# Nanobody design against an AbiEii/AbiGii family toxin

The target is a nucleotidyl transferase AbiEii/AbiGii toxin family protein from Pseudomonadota.

Target sequence: MFYLDLFSALARHKVAYALIGGLAVSLHGVERATMDIDISVALAPDNLAALVEASRELGLVPVLPVPLENLGDPGLLRRWHEERHMEAFALRAPGLAGVTIDVLPFPPVDFAAMNGRAIVFDIGGVPVRVAAIDDLIALKRAVARPIDLADIDHLTRIKEQGA

Starting nanobody, numbered sequentially along the chain: EVQLQASGGGLVQPGGSLRLSCAASGIIFSDYNMSWYRQAPGKQREVVATIDTDGTTGYQDSVEGRFTISRDMAKNTVYLQMNSLKPEDTAVYFCNARTYRHGIFSYWGQGTQVTVSS

Predicted complex (target, then binder):
Amino acid sequence: MFYLDLFSALARHKVAYALIGGLAVSLHGVERATMDIDISVALAPDNLAALVEASRELGLVPVLPVPLENLGDPGLLRRWHEERHMEAFALRAPGLAGVTIDVLPFPPVDFAAMNGRAIVFDIGGVPVRVAAIDDLIALKRAVARPIDLADIDHLTRIKEQGA
Amino acid sequence: EVQLQASGGGLVQPGGSLRLSCAASGIIFSDYNMSWYRQAPGKQREVVATIDTDGTTGYQDSVEGRFTISRDMAKNTVYLQMNSLKPEDTAVYFCNARTYRHGIFSYWGQGTQVTVSS
Repeated sequence: MFYLDLFSALARHKVAYALIGGLAVSLHGVERATMDIDISVALAPDNLAALVEASRELGLVPVLPVPLENLGDPGLLRRWHEERHMEAFALRAPGLAGVTIDVLPFPPVDFAAMNGRAIVFDIGGVPVRVAAIDDLIALKRAVARPIDLADIDHLTRIKEQGA
Repeated sequence: EVQLQASGGGLVQPGGSLRLSCAASGIIFSDYNMSWYRQAPGKQREVVATIDTDGTTGYQDSVEGRFTISRDMAKNTVYLQMNSLKPEDTAVYFCNARTYRHGIFSYWGQGTQVTVSS
């Protein structure tokens, strides 16, 4: 329910994004639970402004004690990445404990290329842009937590079955 | 203020062993996933082994069975025991601390060189 509201808002505001992480893995057909939503986004200032507007419409607030408008500043995001070791700018939905939206501005896979390969799923009439299996595998190899390695195994099997 | 001090690299013959150590300071060690990465000349940095906050481990296929990641919570130190070393293991090895609290934050140590040659 909230997930459809999120992706609907992203579509209405024409945000260039790709869904990654565990929810993306689930949409490719891997059976696993996840509460978090991970997206990578284009860093063009107008795209980040659209993301801020979609986030404001949904009532999303940063997990860090900073203004939501900071998400719209690519220079600030780069400084935080370089100086504060930030890999994701996290948002939360008020009233949905445990649900976060992690925005990854500097993914280890080039965003433009990943977005060009993204697959659009229709989920209840809402378009959801999902990173391709190979890009998800590359992202997960860069981190390689045990769950990421398990996801790689499952995604590899799905890719081989559907080839 | 976060510091990750990696050590234990060196020159070793094929089939030999090395133990890498990474001492962490400036973090709540129990909140961080600890990992070892490596980078060979002309190649991208790649993950070698990880240990999660709950102690669960993961390994790259090419090192599984030969390498063991472990940690000492009292010393805030993560280890990589490297057995049956091969020339293709030659790389600079880096430790990494990554947390998922309040966003995603990641810290890197200085590398330690491992060279496997006869």

All structures and binding effects here are computed estimates, untested by experiment.

## Round 1: Y107->F

The predicted interaction between the target and the Y107->F variant is essentially unaffected. In the binder's CDR3, either ring rests against target H85, suggesting that the tyrosine hydroxyl adds little. The starting design remains the parent sequence, the best so far and the basis for the next swap.

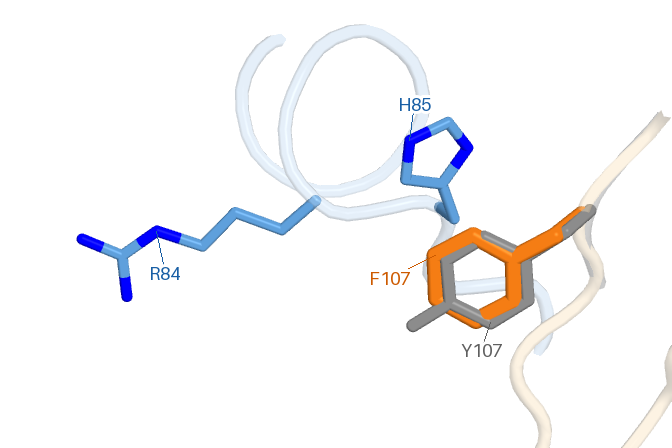
Y107->F beside target R84 and H85, with the old side chain gray, the new one orange and target residues blue. Here and below, any dashes link polar atoms that lie close in one sampled model; the text follows the consensus of the predictions, so the two can differ.

## Round 2: S35->F

For S35->F, predicted affinity is sharply down. The CDR1 serine has no persistent target contact, and the variant cannot be placed reliably on the target. A bulky ring may crowd its neighbors here, so serine stays.

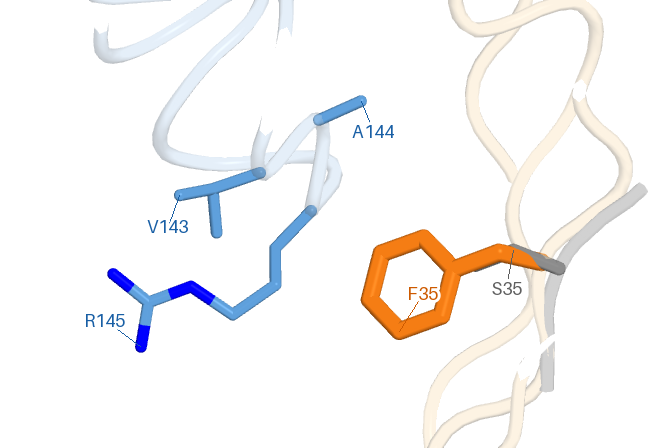
S35->F with target V143, A144 and R145.

## Round 3: F105->G

The predicted affinity of the F105->G variant, set against the parent sequence, comes out far behind. The CDR3 phenylalanine lies against target R84, H85 and M86, while the variant has no dependable binding geometry. Losing the ring probably removes an important nonpolar anchor, and the swap is dropped.

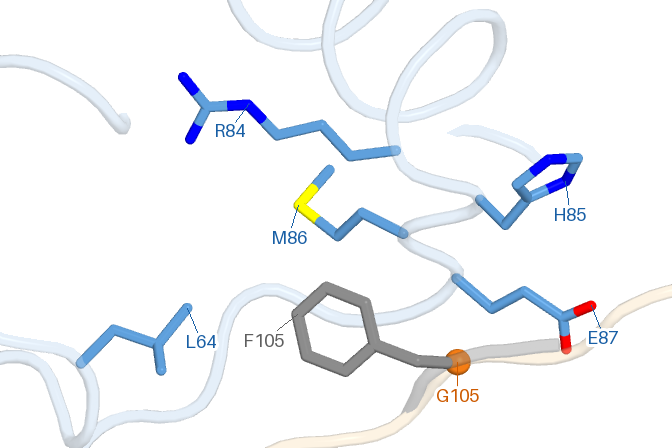
F105->G with target L64 and R84 through E87.

## Round 4: Y59->A, Y100->V, F105->L

The variant carrying Y59->A, Y100->V and F105->L is predicted to engage the target much less strongly than the parent sequence. In the parent, CDR2's Y59 grazes target L149, and CDR3's Y100 leans on and hydrogen-bonds to target R145. These rings and the F105 ring all give way to smaller side chains, and the complex becomes uncertain. No single swap can be blamed, and none is kept.

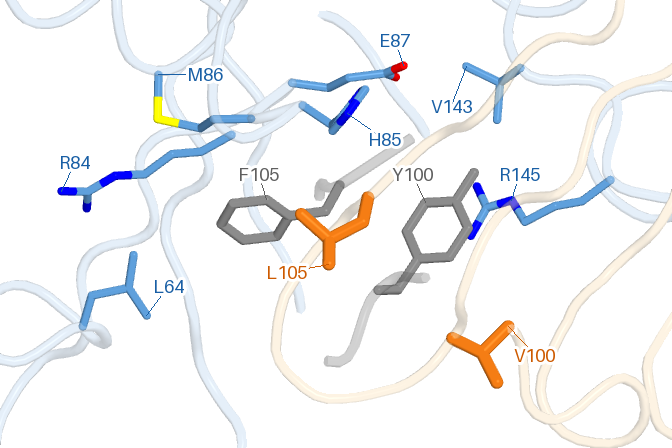
F105->L and Y100->V with target R84 through E87, V143 and R145.

## Round 5: N33->D, D54->E, Y100->F

When N33->D, D54->E and Y100->F are modeled together, the complex is destabilized. Binder position 33 in CDR1 still only brushes target R145, and position 54 in CDR2 still has no steady partner. F100 contacts target V143 and R145 but cannot make the tyrosine's hydrogen bond.

Binder D52 also loses contact with target P146, while binder R98 gains a salt bridge and S106 a hydrogen bond to target E87. The losses may outweigh these gains, and the set is discarded.

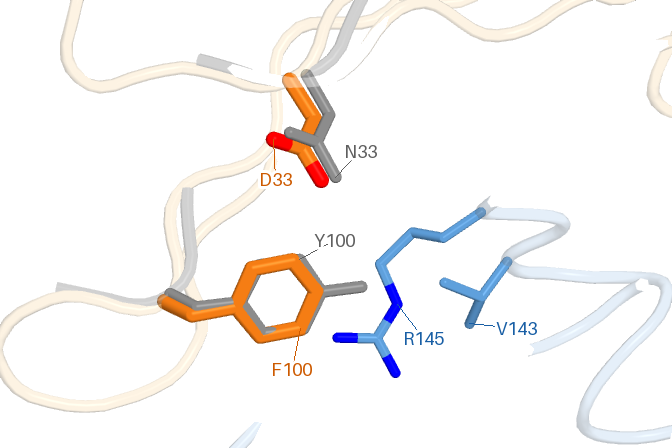
Y100->F and N33->D with target V143 and R145.

## Round 6: G58->S

G58->S, compared with the parent sequence, produces tighter predicted binding. The CDR2 glycine only skims target P146 and L149. Serine settles against both and hydrogen-bonds to the backbone of target A144, so a small polar side chain appears to fill unused space. This variant becomes the parent sequence.

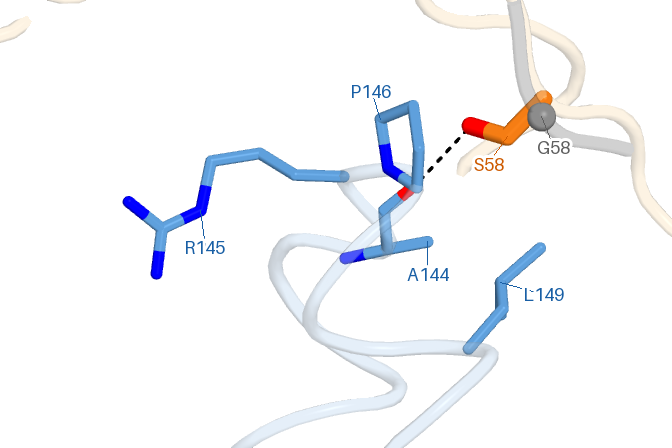
G58->S with target A144, R145, P146 and L149.

## Round 7: S106->T

The predicted interaction between the target and the S106->T variant suffers. Threonine preserves this CDR3 position's backbone pairing with target H85 and its contact with target E87, and adds a further hydrogen bond to H85. The contacts do not explain the decline. Serine is retained.

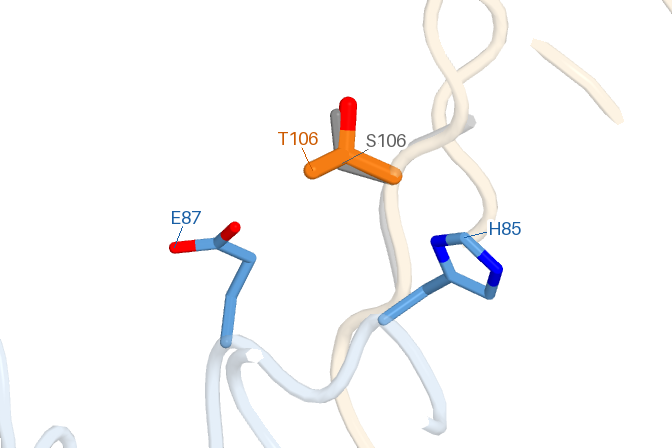
S106->T with target H85 and E87.

## Round 8: D31->L

With D31->L, expected affinity falls steeply. This CDR1 aspartate has no lasting target contact, yet the leucine variant yields no trustworthy complex. Any cause is probably indirect, perhaps a change in loop shape. D31 stays.

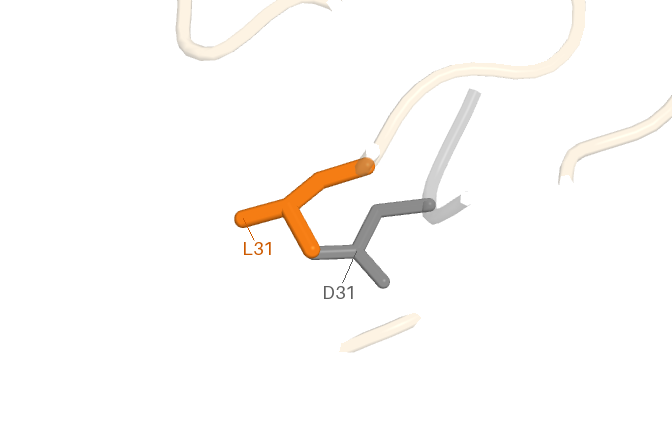
D31->L, with no target residue close enough to be drawn.

## Round 9: T57->F, I104->L, F105->Y

The predicted affinity of the variant with T57->F, I104->L and F105->Y trails the parent sequence by a wide margin. In the parent, CDR2's T57 grazes target P146. In CDR3, I104 lies against target E87 and A88 and pairs with their backbone, while F105 covers target H85 and M86. The variant's placement is unreliable, and the swaps cannot be judged separately. All are dropped.

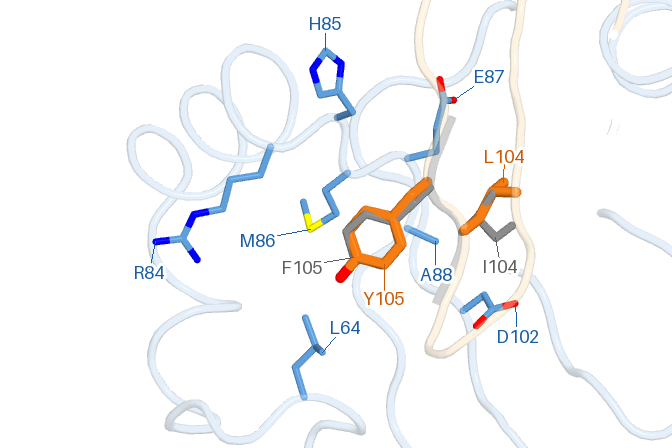
I104->L and F105->Y with target L64, R84 through A88, and D102.

## Round 10: D52->S

The D52->S variant is expected to engage the target far less strongly than the parent sequence. CDR2's aspartate sits against target P146, and with serine no clear binding geometry emerges. The shorter, neutral side chain may lose both that contact and a favorable charge near target R145. Aspartate is kept.

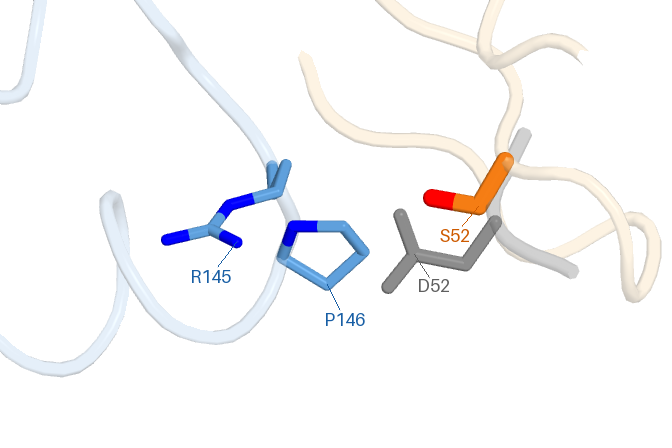
D52->S with target R145 and P146.

## Round 11: F105->S

When F105->S is modeled, the complex is heavily destabilized and its arrangement is uncertain. Like glycine, a small polar serine seems unable to replace the ring's broad contact with target H85 and M86. The parent sequence stands.

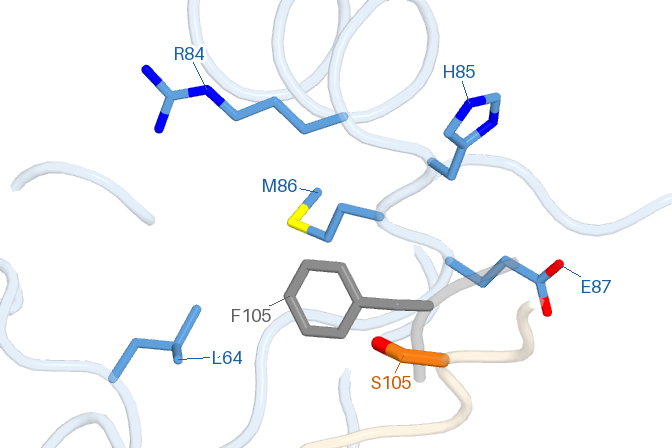
F105->S with target L64 and R84 through E87.

## Round 12: N33->D, T56->K, Y107->W

Together, N33->D, T56->K and Y107->W produce much tighter predicted binding than the parent sequence. Binder D33 brushes target R145 as asparagine did, and CDR2's K56 rests on target P146 as threonine did. W107 keeps the ring contact with target H85 and adds a hydrogen bond to it. Neighboring binder S106 gains hydrogen bonds to target H85 and E87.

Tryptophan offers a broad ring and an NH donor, a plausible source of the gain, but no variant isolates it. N33->D also appeared in the unfavorable set of round 5, so its contribution is unclear. All three swaps enter the parent sequence.

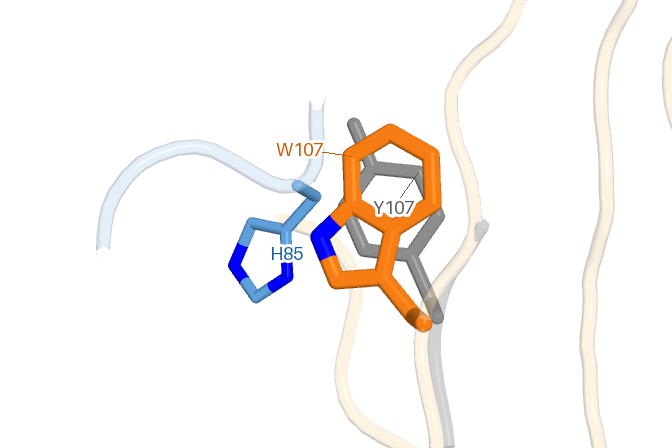
Y107->W with target H85.

## Round 13: D33->Y, S58->G, F105->Y

The predicted interaction between the target and the variant with D33->Y, S58->G and F105->Y suffers badly. Binder Y33 makes fuller contact with target R145, but G58 gives up the hydrogen bond to target A144 and only skims P146 and L149. Binder Y105 keeps target H85 and M86 while trading L64 for R84, and binder S106 loses its hydrogen bond to target E87.

Undoing round 6 probably contributes, though the other swaps may too. None carries forward.

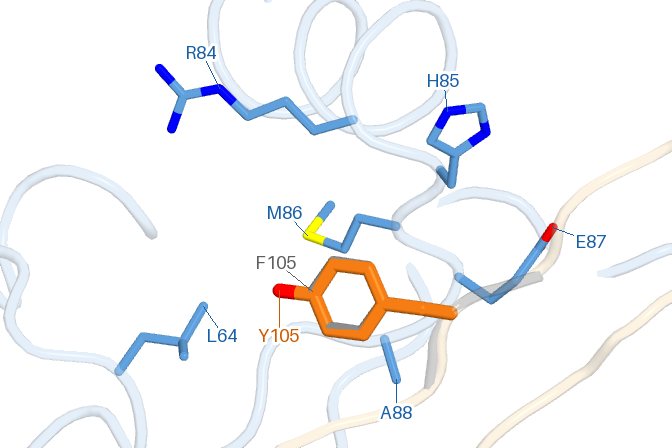
F105->Y with target L64 and R84 through A88.

## Round 14: F105->K

For F105->K, computed affinity is far lower, with no reliable placement on the target. The parent's ring contacts target L64, H85 and M86. Lysine is long, but its flexibility and positive charge likely suit this largely nonpolar patch beside target R84 poorly. Phenylalanine stays.

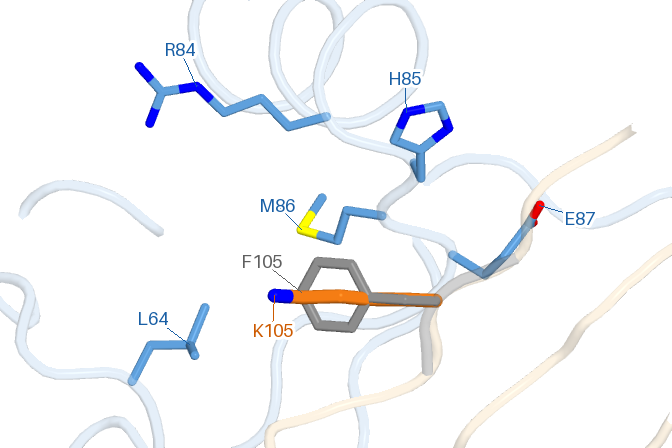
F105->K laid onto the parent's pose, with target L64 and R84 through E87.

## Round 15: G103->P

The predicted affinity of the G103->P variant comes out well behind that of the parent sequence. This CDR3 glycine lightly touches target A88, A90 and D102, and the variant's complex is poorly defined. The loop may need glycine's small size or backbone freedom just before it pairs with the target strand. The swap is dropped.

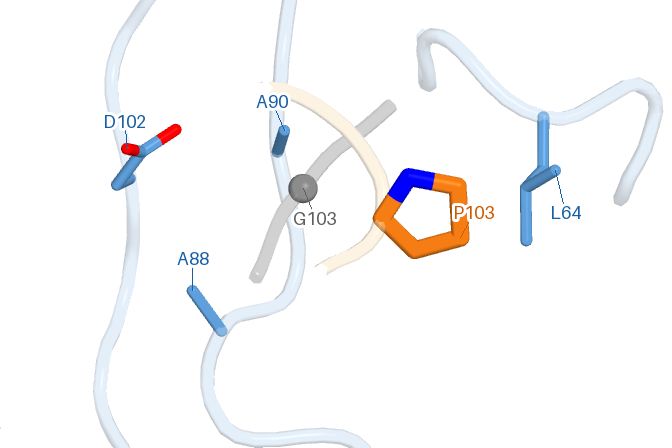
G103->P with target L64, A88, A90 and D102.

## Round 16: D33->G, S58->D, S106->F

The variant combining D33->G, S58->D and S106->F is predicted to engage the target much more weakly than the parent sequence. It removes the side chain near target R145, puts a charge beside target P146 and L149, and replaces a serine that hydrogen-bonds to target E87 with a bulky ring. Any of these could matter, and no dependable complex is available to separate them. The set is discarded.

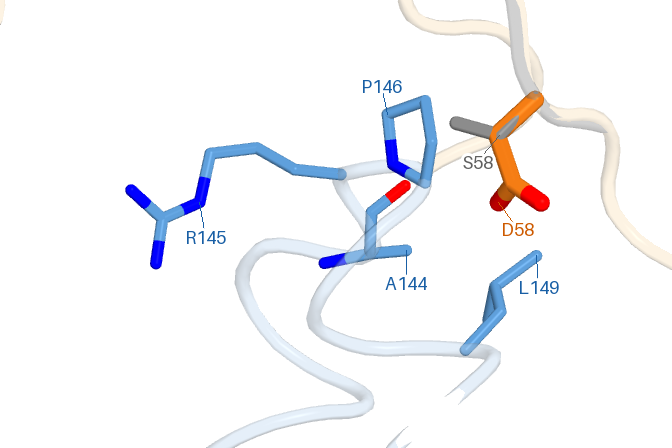
S58->D laid onto the parent's pose, with target A144, R145, P146 and L149.

## Round 17: G103->D

When G103->D is modeled, the complex is greatly destabilized and its geometry is in doubt. As with proline, crowding near target A88 and A90 or lost backbone freedom could be responsible. Aspartate may also repel target D102. Glycine is retained.

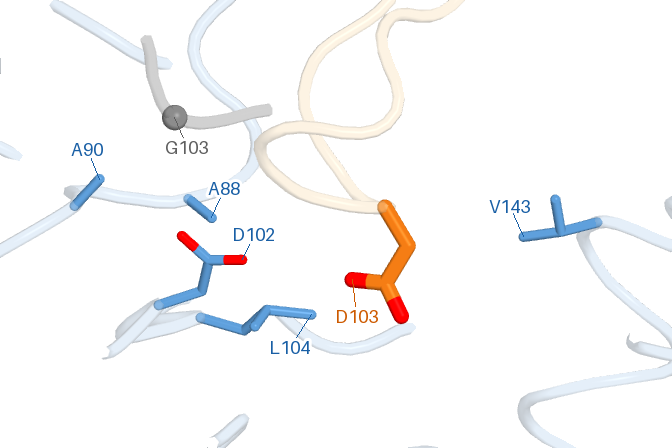
G103->D laid onto the parent's pose, with target A88, A90, D102, L104 and V143.

## The resulting design

The best design comes from round 12 and carries N33->D, T56->K, G58->S and Y107->W. Its interface is modeled with confidence, and its predicted binding is far stronger than that of the starting design.

Final sequence: EVQLQASGGGLVQPGGSLRLSCAASGIIFSDYDMSWYRQAPGKQREVVATIDTDGKTSYQDSVEGRFTISRDMAKNTVYLQMNSLKPEDTAVYFCNARTYRHGIFSWWGQGTQVTVSS

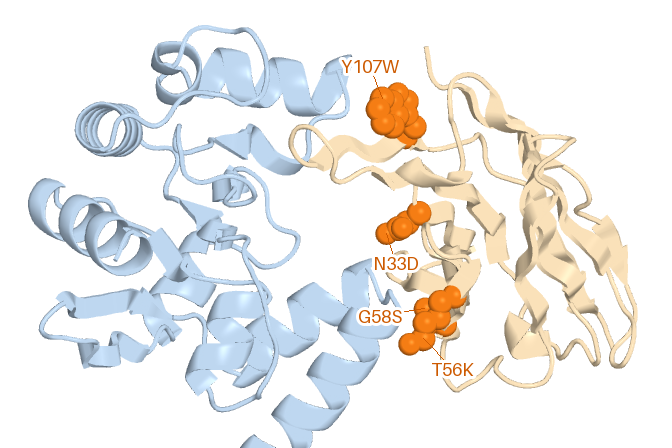
The final complex, with the target pale blue, the binder pale orange and side chains that differ from the start as orange spheres.

## What the target wants from a binder

The predictions favor a CDR3 whose backbone pairs with target H85, E87 and A88 through binder I104 and S106. Around this pairing they favor glycine at 103, phenylalanine at 105 against target L64, H85 and M86, and serine over threonine at 106. Position 107 suits an aromatic ring against target H85, with tryptophan present in the best combination.

Along target A142 to L149, the predictions favor a small hydrogen-bonding serine at binder 58 and aspartate at 52. The best design also keeps Y100 hydrogen-bonded to target R145. Binder Y37, V47, T50 and R98 contact this stretch too, but were never varied.

The modeled results argue against small or charged replacements for binder F105, proline or aspartate at 103, phenylalanine at 35 and leucine at 31, even though the original residues at those last two positions make no steady target contact.